Edits to a minibinder against 5'-nucleotidase

The target was 5'-nucleotidase from Enterobacteriaceae.

Target sequence: MAQKYLQRILLVNDDGIDAPGIKLLERVAKQLADEVWVVAPATDKSGVANSVSLREPVRVEQRAERRYAVHGTPADCVTMAVRQLMKECPPQLILSGINNGSNIGFETFLSGTVGAAITGLLLGVPSVALSQDKRPEDAVNWRTADAFCLPVLESFISRRVSTEC

Starting binder sequence: MKKIEEKEVEVDGKEYIMKIELDEEDSELIVEVYDLDDDDDDPELEIIILDNKENLEKLVSYLMSVL

Predicted structure:
Amino acid sequence: MAQKYLQRILLVNDDGIDAPGIKLLERVAKQLADEVWVVAPATDKSGVANSVSLREPVRVEQRAERRYAVHGTPADCVTMAVRQLMKECPPQLILSGINNGSNIGFETFLSGTVGAAITGLLLGVPSVALSQDKRPEDAVNWRTADAFCLPVLESFISRRVSTEC
Amino acid sequence: MKKIEEKEVEVDGKEYIMKIELDEEDSELIVEVYDLDDDDDDPELEIIILDNKENLEKLVSYLMSVL
């Protein structure tokens, strides 16, 4: 196996840690980096402590090695990952997605998916937001993402992302 | 400020159109993939690249210009 392009990629999303889009993205990222970290909003609807106080610490649950559920926003996931969980070995790239719904429309542009990528960039980490077409719920498929995410990200990484190890 | 490149791409016998939006320095900002078998005008996959603050500033400027 050829050497991976990167050492560490961070995955975040808006849809939650168990969503199919981030699972697909994880399969792609594992082909690009030695370590893949998943830090994403908890899908547990009973744990809503993150809506209580602006100064309350964000709750984080470790679900597995390099996999954390955060009781907070997608931006909270990025901040927690970069500033706390990965502070000794920061990620070289952040991938936010894959969101089930467009990121290009005006309201979708301000979505949590894009917001997490912006947060990552502002913390000094190159970031990418990924979304797929919004379709009726019974017609959602992932074929295009399965075909294109890897080659597009490979091309981007090889040209525009530092590979320092 | 933006330039759009298109190319046809075949994957596993299926044809797609890939549109790449570039800034003035030919850096990729947005990649959109269209499924040619789909009658929908919307892209199947959209990828927004935020690898430096200059690209973020250009994206914001673009959005301000279309509001």

All structures and binding effects described here were predicted by computation, and none was measured experimentally.

Trial 1. Lys58→Phe was predicted to leave binding about the same, so the starting sequence remained the working design. Lys58, in the binder's helix, had made no steady contact with the target. In the new pose, Phe58 lay against target Arg159 and binder Leu59 met target Ser155 and Phe156, but the salt bridge from binder Glu28 to Arg159 disappeared, along with some nonpolar packing. These gains and losses may have offset each other.

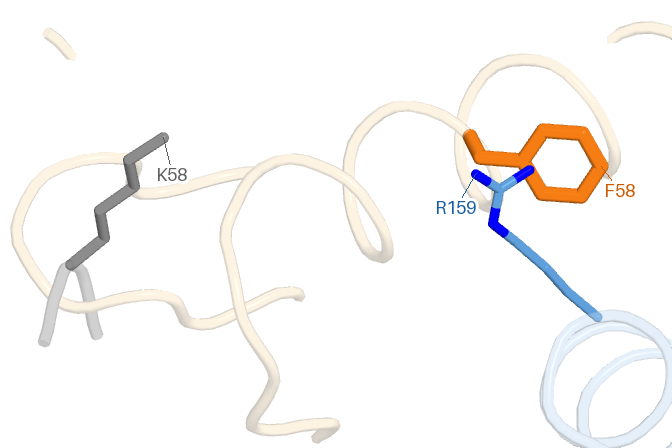
Lys58→Phe beside target Arg159, with the old binder laid onto the new pose, the old side chain in gray, the new one in orange and the target in blue. Each close-up shows one of several predicted models, with close polar atoms joined by dashes; the text counts only contacts that most of the models share.

Trial 2. Tyr62→Glu was predicted to strengthen binding and was carried forward. The tyrosine, also in the helix, had lacked a steady partner, whereas glutamate rested against target Ser155 and formed a salt bridge with target Arg159. As in trial 1, binder Leu59 gained contact with Ser155 and Phe156, and binder Glu28 lost its bridge. Since those shifts had brought no net benefit before, giving Arg159 a new acidic partner was the likelier reason for the gain.

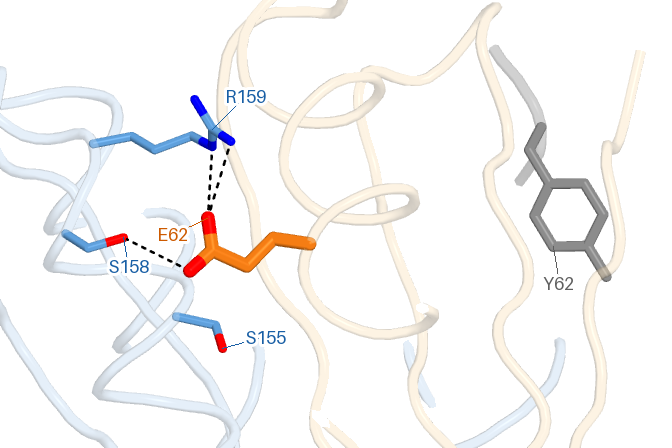
Tyr62→Glu with target Ser155, Ser158 and Arg159, the old binder superimposed on the new pose.

Trial 3. Glu44→Asn/Lys58→Phe was expected to enhance affinity, and both edits entered the working design. On the binder's fourth strand, Glu44 had bridged to target Arg135 but also sat near the like charge of target Asp133. Neutral asparagine gave up both interactions while keeping the backbone hydrogen bond to Asp133 and the packing against target Thr144. Lys58 by now touched target Arg159, as did its replacement. Relief of repulsion at either site could have helped. Phe58 had made little difference alone, but that was before Glu62 was present, so the credit could not be assigned.

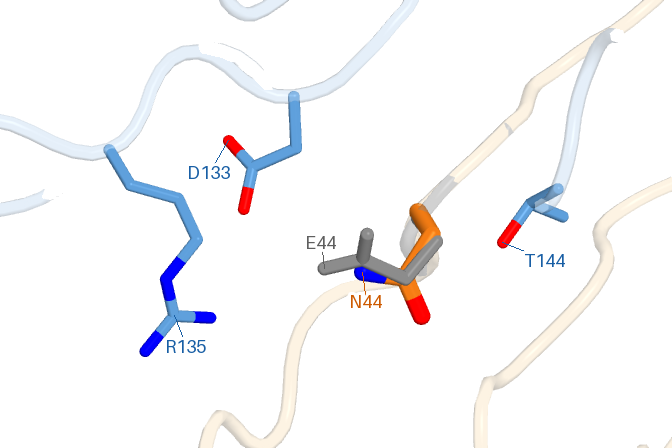
Glu44→Asn with target Asp133, Arg135 and Thr144.

Trial 4. Lys14→Arg/Ile47→Ala made the design less likely to bind, by the model, and was dropped. On the second strand, arginine stayed against target Arg143 and preserved the like-charge pairing that lysine had made. On the fourth, Ile47 had reached target Leu130 and Val152, but alanine reached only Leu130. Binder Asn44 also lost its backbone hydrogen bond to target Asp133. Thinner hydrophobic packing was a plausible cause, although neither edit was tested alone.

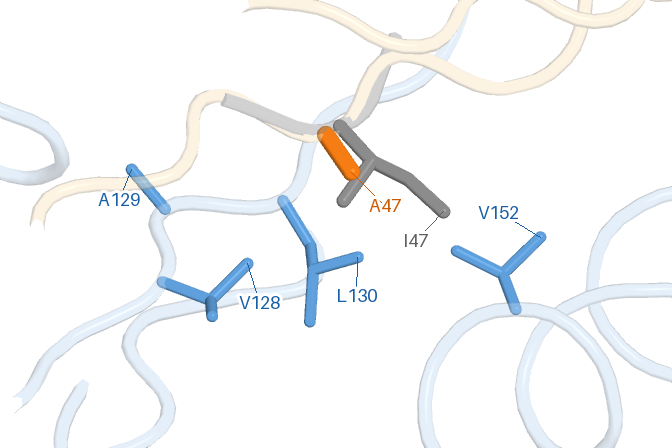
Ile47→Ala with target Val128, Ala129, Leu130 and Val152.

Trial 5. Leu59→Ala was predicted to strengthen binding and joined the working design. This helix leucine had lain against target Ser155 and Phe156. Alanine retained only the Phe156 contact, while binder Asp51, in the preceding loop, gained one with target Pro126. A small side chain well suited to a helix may have let this part of the binder settle more comfortably against the target.

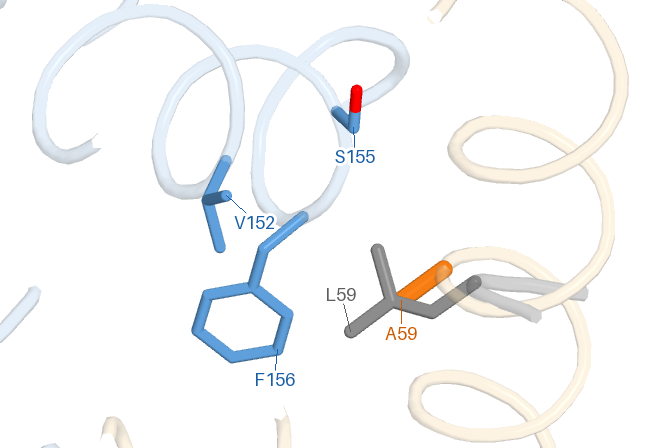
Leu59→Ala with target Val152, Ser155 and Phe156.

Trial 6. Asp42→Asn left the expected affinity essentially unchanged and was not kept. Neither side chain at this binder loop position held a steady contact with the target, so removing the negative charge apparently had little to relieve or disrupt.

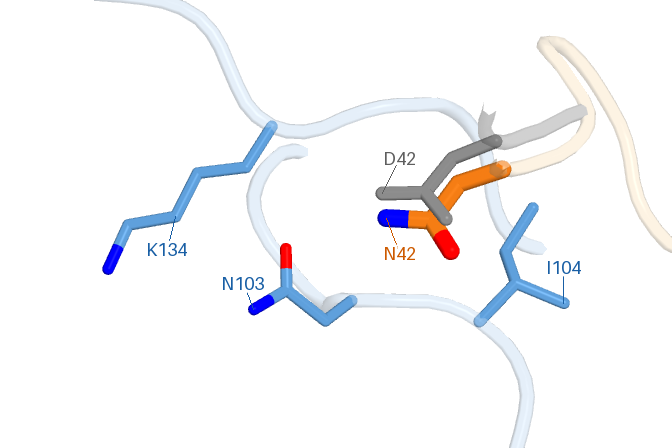
Asp42→Asn with target Asn103, Ile104 and Lys134.

Trial 7. With Asn55→Ser, the binder was about as likely to bind, by the model, and the working design stood. Asn55, early in the helix, had only grazed target Phe156, Arg159 and Arg160. Serine still brushed Phe156 and Arg160, suggesting that either small polar residue could serve at this marginal site.

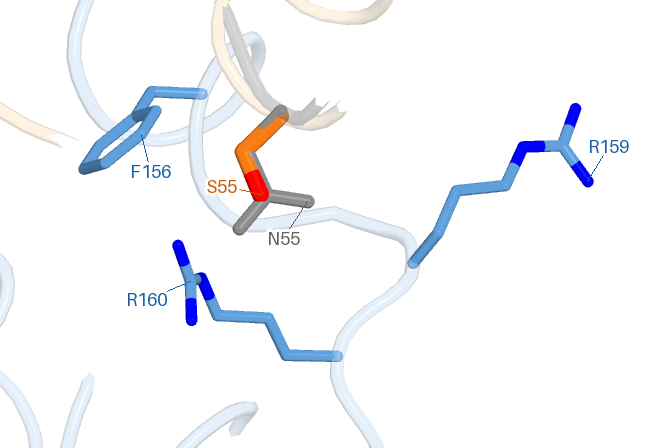
Asn55→Ser with target Phe156, Arg159 and Arg160.

Trial 8. Val11→Gln/Leu45→Gln was expected to reduce affinity sharply and was discarded. On the first strand, Gln11 kept valine's contacts with target Ala147 and Phe148. On the fourth, Leu45 had packed against target Thr144 and Ala145; glutamine lost Thr144 but formed hydrogen bonds to the target backbone at Ser131 and Ala145. Binder Lys14 also stopped packing against target Arg143. Burying an amide costs it favorable interactions with water, and the new bonds probably did not repay that cost. How much each edit contributed was unresolved.

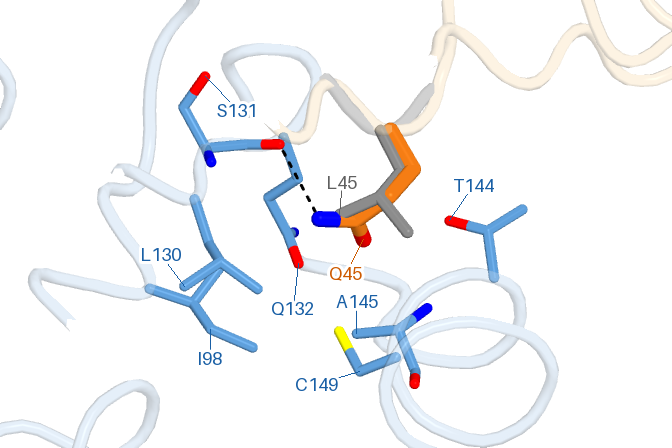
Leu45→Gln with target Ile98, Leu130, Ser131, Gln132, Thr144, Ala145 and Cys149.

Trial 9. Val66→Asn had no clear effect on predicted binding, and valine stayed. Near the end of the binder's helix, neither residue engaged the target consistently. Elsewhere, binder Asp38 came near the like charge of target Asp133, without an evident penalty.

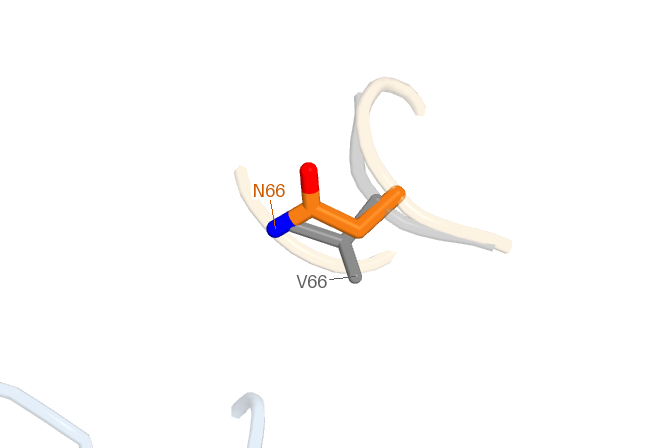
Val66→Asn, with no target residue close enough to be drawn.

Trial 10. For Val33→Phe, the expected affinity was about that of the working design, which was retained. Valine on the third strand had touched target Thr144 and Phe148. The larger ring kept both and extended to target Val152, but binder Val31 lost its own contact with that residue. The edit seemed to redistribute packing between neighbors more than add to it.

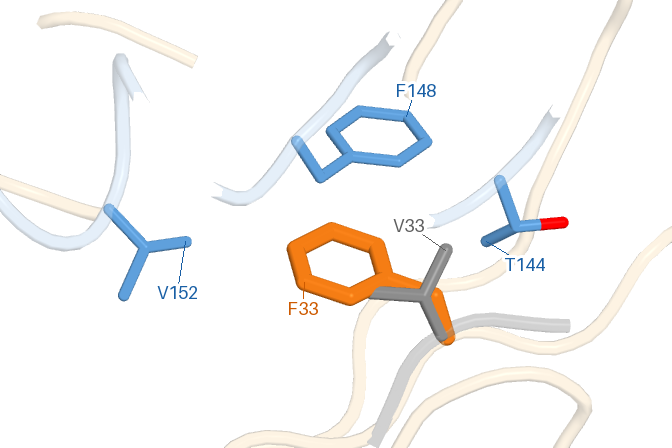
Val33→Phe with target Thr144, Phe148 and Val152.

Trial 11. Leu67→Val was predicted neither to strengthen nor to weaken binding appreciably and was set aside. The binder's last residue rested on target Pro151 in both versions, so the shorter hydrophobic side chain appeared sufficient for that contact.

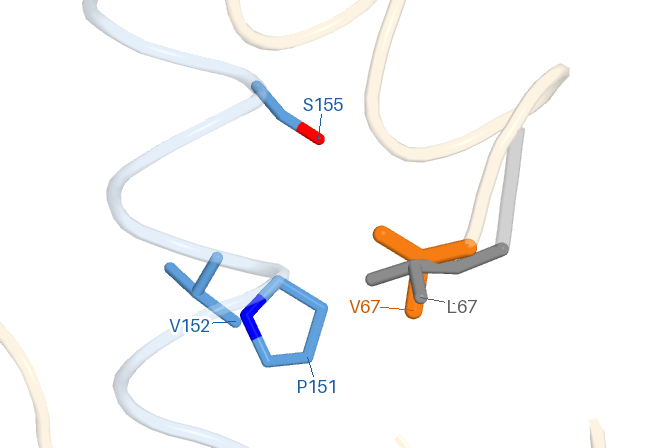
Leu67→Val with target Pro151, Val152 and Ser155.

Trial 12. Glu28→Arg left the design about equally likely to bind, by the model, and was not adopted. This third-strand glutamate no longer had a steady target partner. Arginine reached target Phe109, but the added contact may have been too modest to outweigh the cost of restraining a long, flexible side chain.

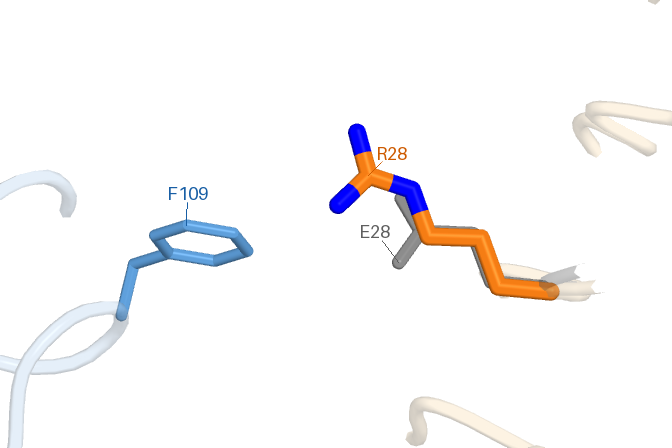
Glu28→Arg with target Phe109.

Trial 13. Asp26→Ala made little difference to expected affinity, and the working design kept its aspartate. This binder loop position had no lasting target contact before or after the edit, consistent with its charge mattering little to the interface.

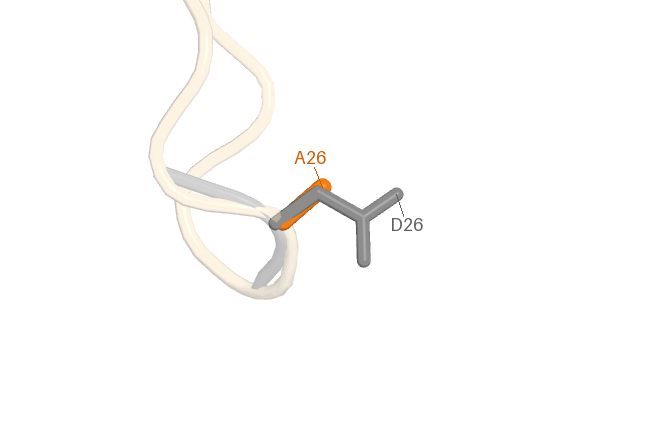
Asp26→Ala, with no target residue near enough to show.

Trial 14. After Ile17→Leu, predicted binding was much the same, so the edit was not carried forward. Neither isomer at this second-strand position made steady contact with the target, and the exchange preserved both size and hydrophobic character.

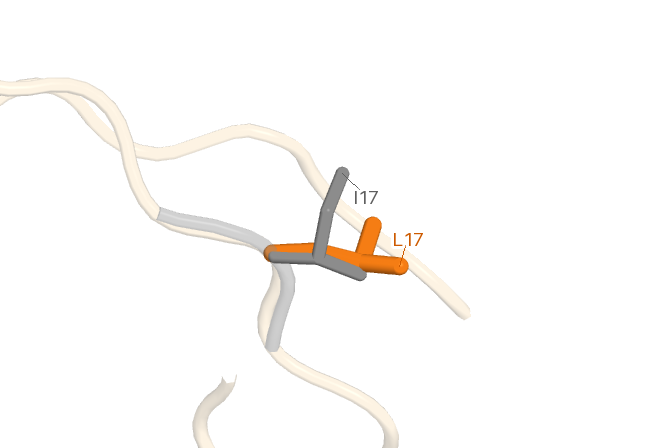
Ile17→Leu, with no target residue within drawing distance.

Trial 15. Tyr16→Lys/Leu56→Ile was predicted to weaken binding and was rejected. Tyr16, on the second strand, had packed against target Thr144 and Phe148, whereas lysine only skimmed Thr144. Nearby, target Arg143 lost its contacts with binder Lys14 and Asp35 and gained others with Val11 and Asp12. In the helix, Leu56 had only grazed target Phe156, and isoleucine made no steady contact. Loss of the aromatic packing looked the more likely cause, though the paired edits did not establish it.

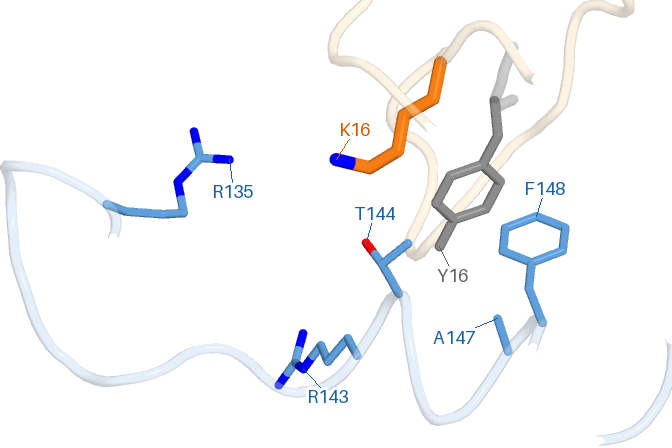
Tyr16→Lys with target Arg135, Arg143, Thr144, Ala147 and Phe148.

Trial 16. Leu50→Tyr was expected to leave affinity about level, and leucine was retained. At the end of the fourth strand, both residues packed against target Ala117, Ile118 and Leu121 and made a backbone hydrogen bond to target Ser127. Tyrosine added packing against Ser127, while the salt bridge from binder Asp35 to target Arg143 was lost. The site apparently had room for a ring but gained nothing overall from it.

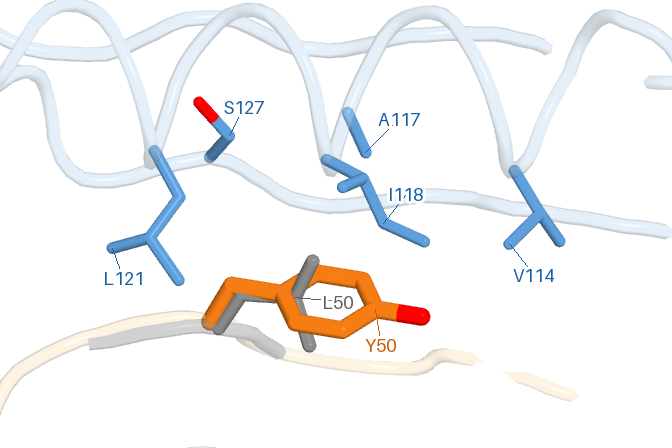
Leu50→Tyr with target Val114, Ala117, Ile118, Leu121 and Ser127.

The best design overall was the working design from trial 5, carrying Glu44→Asn/Lys58→Phe/Leu59→Ala/Tyr62→Glu. By the model, it was far more likely to bind than the starting design, and its interface was predicted with confidence.

Final binder sequence: MKKIEEKEVEVDGKEYIMKIELDEEDSELIVEVYDLDDDDDDPNLEIIILDNKENLEFAVSELMSVL

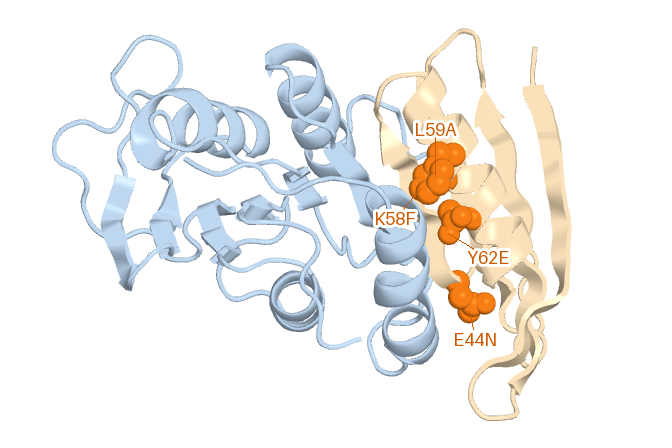
The whole final complex, with the target in pale blue, the binder in pale orange and the side chains that differ from the start as orange spheres.

The predictions favored a binder whose fourth strand paired with the target's strand, through backbone hydrogen bonds from Glu46, Ile48 and Leu50 to target Ser131, Ala129 and Ser127. Hydrophobic side chains surrounded this pairing: binder Leu45 against Thr144 and Ala145, Ile47 against Leu130 and Val152, Ile49 against Val128 and Phe156, and Leu50 against Ala117, Ile118 and Leu121. Binder Val9, Val11, Tyr16 and Val33 formed a further patch around target Phe148. Aromatic replacements at binder positions 33 and 50 were tolerated without predicted benefit.

Along the binder's helix, the model preferred a small residue at 59, facing target Phe156, and glutamate at 62, beside target Ser155. Acidic partners suited the nearby arginines: in the final complex, binder Asp51 bridged to Arg160, and Glu54, rather than Glu62, bridged to Arg159. Neutral Asn44 near target Asp133 and aromatic Phe58 against target Arg159 were favored as a pair.

The changes to avoid, each seen only in a double edit, were those that shrank the nonpolar contacts or made them polar: alanine at binder position 47, glutamines at 11 and 45, and lysine at 16. Edits at positions without steady target contact, namely 17, 26, 42 and 66, left predicted binding about the same.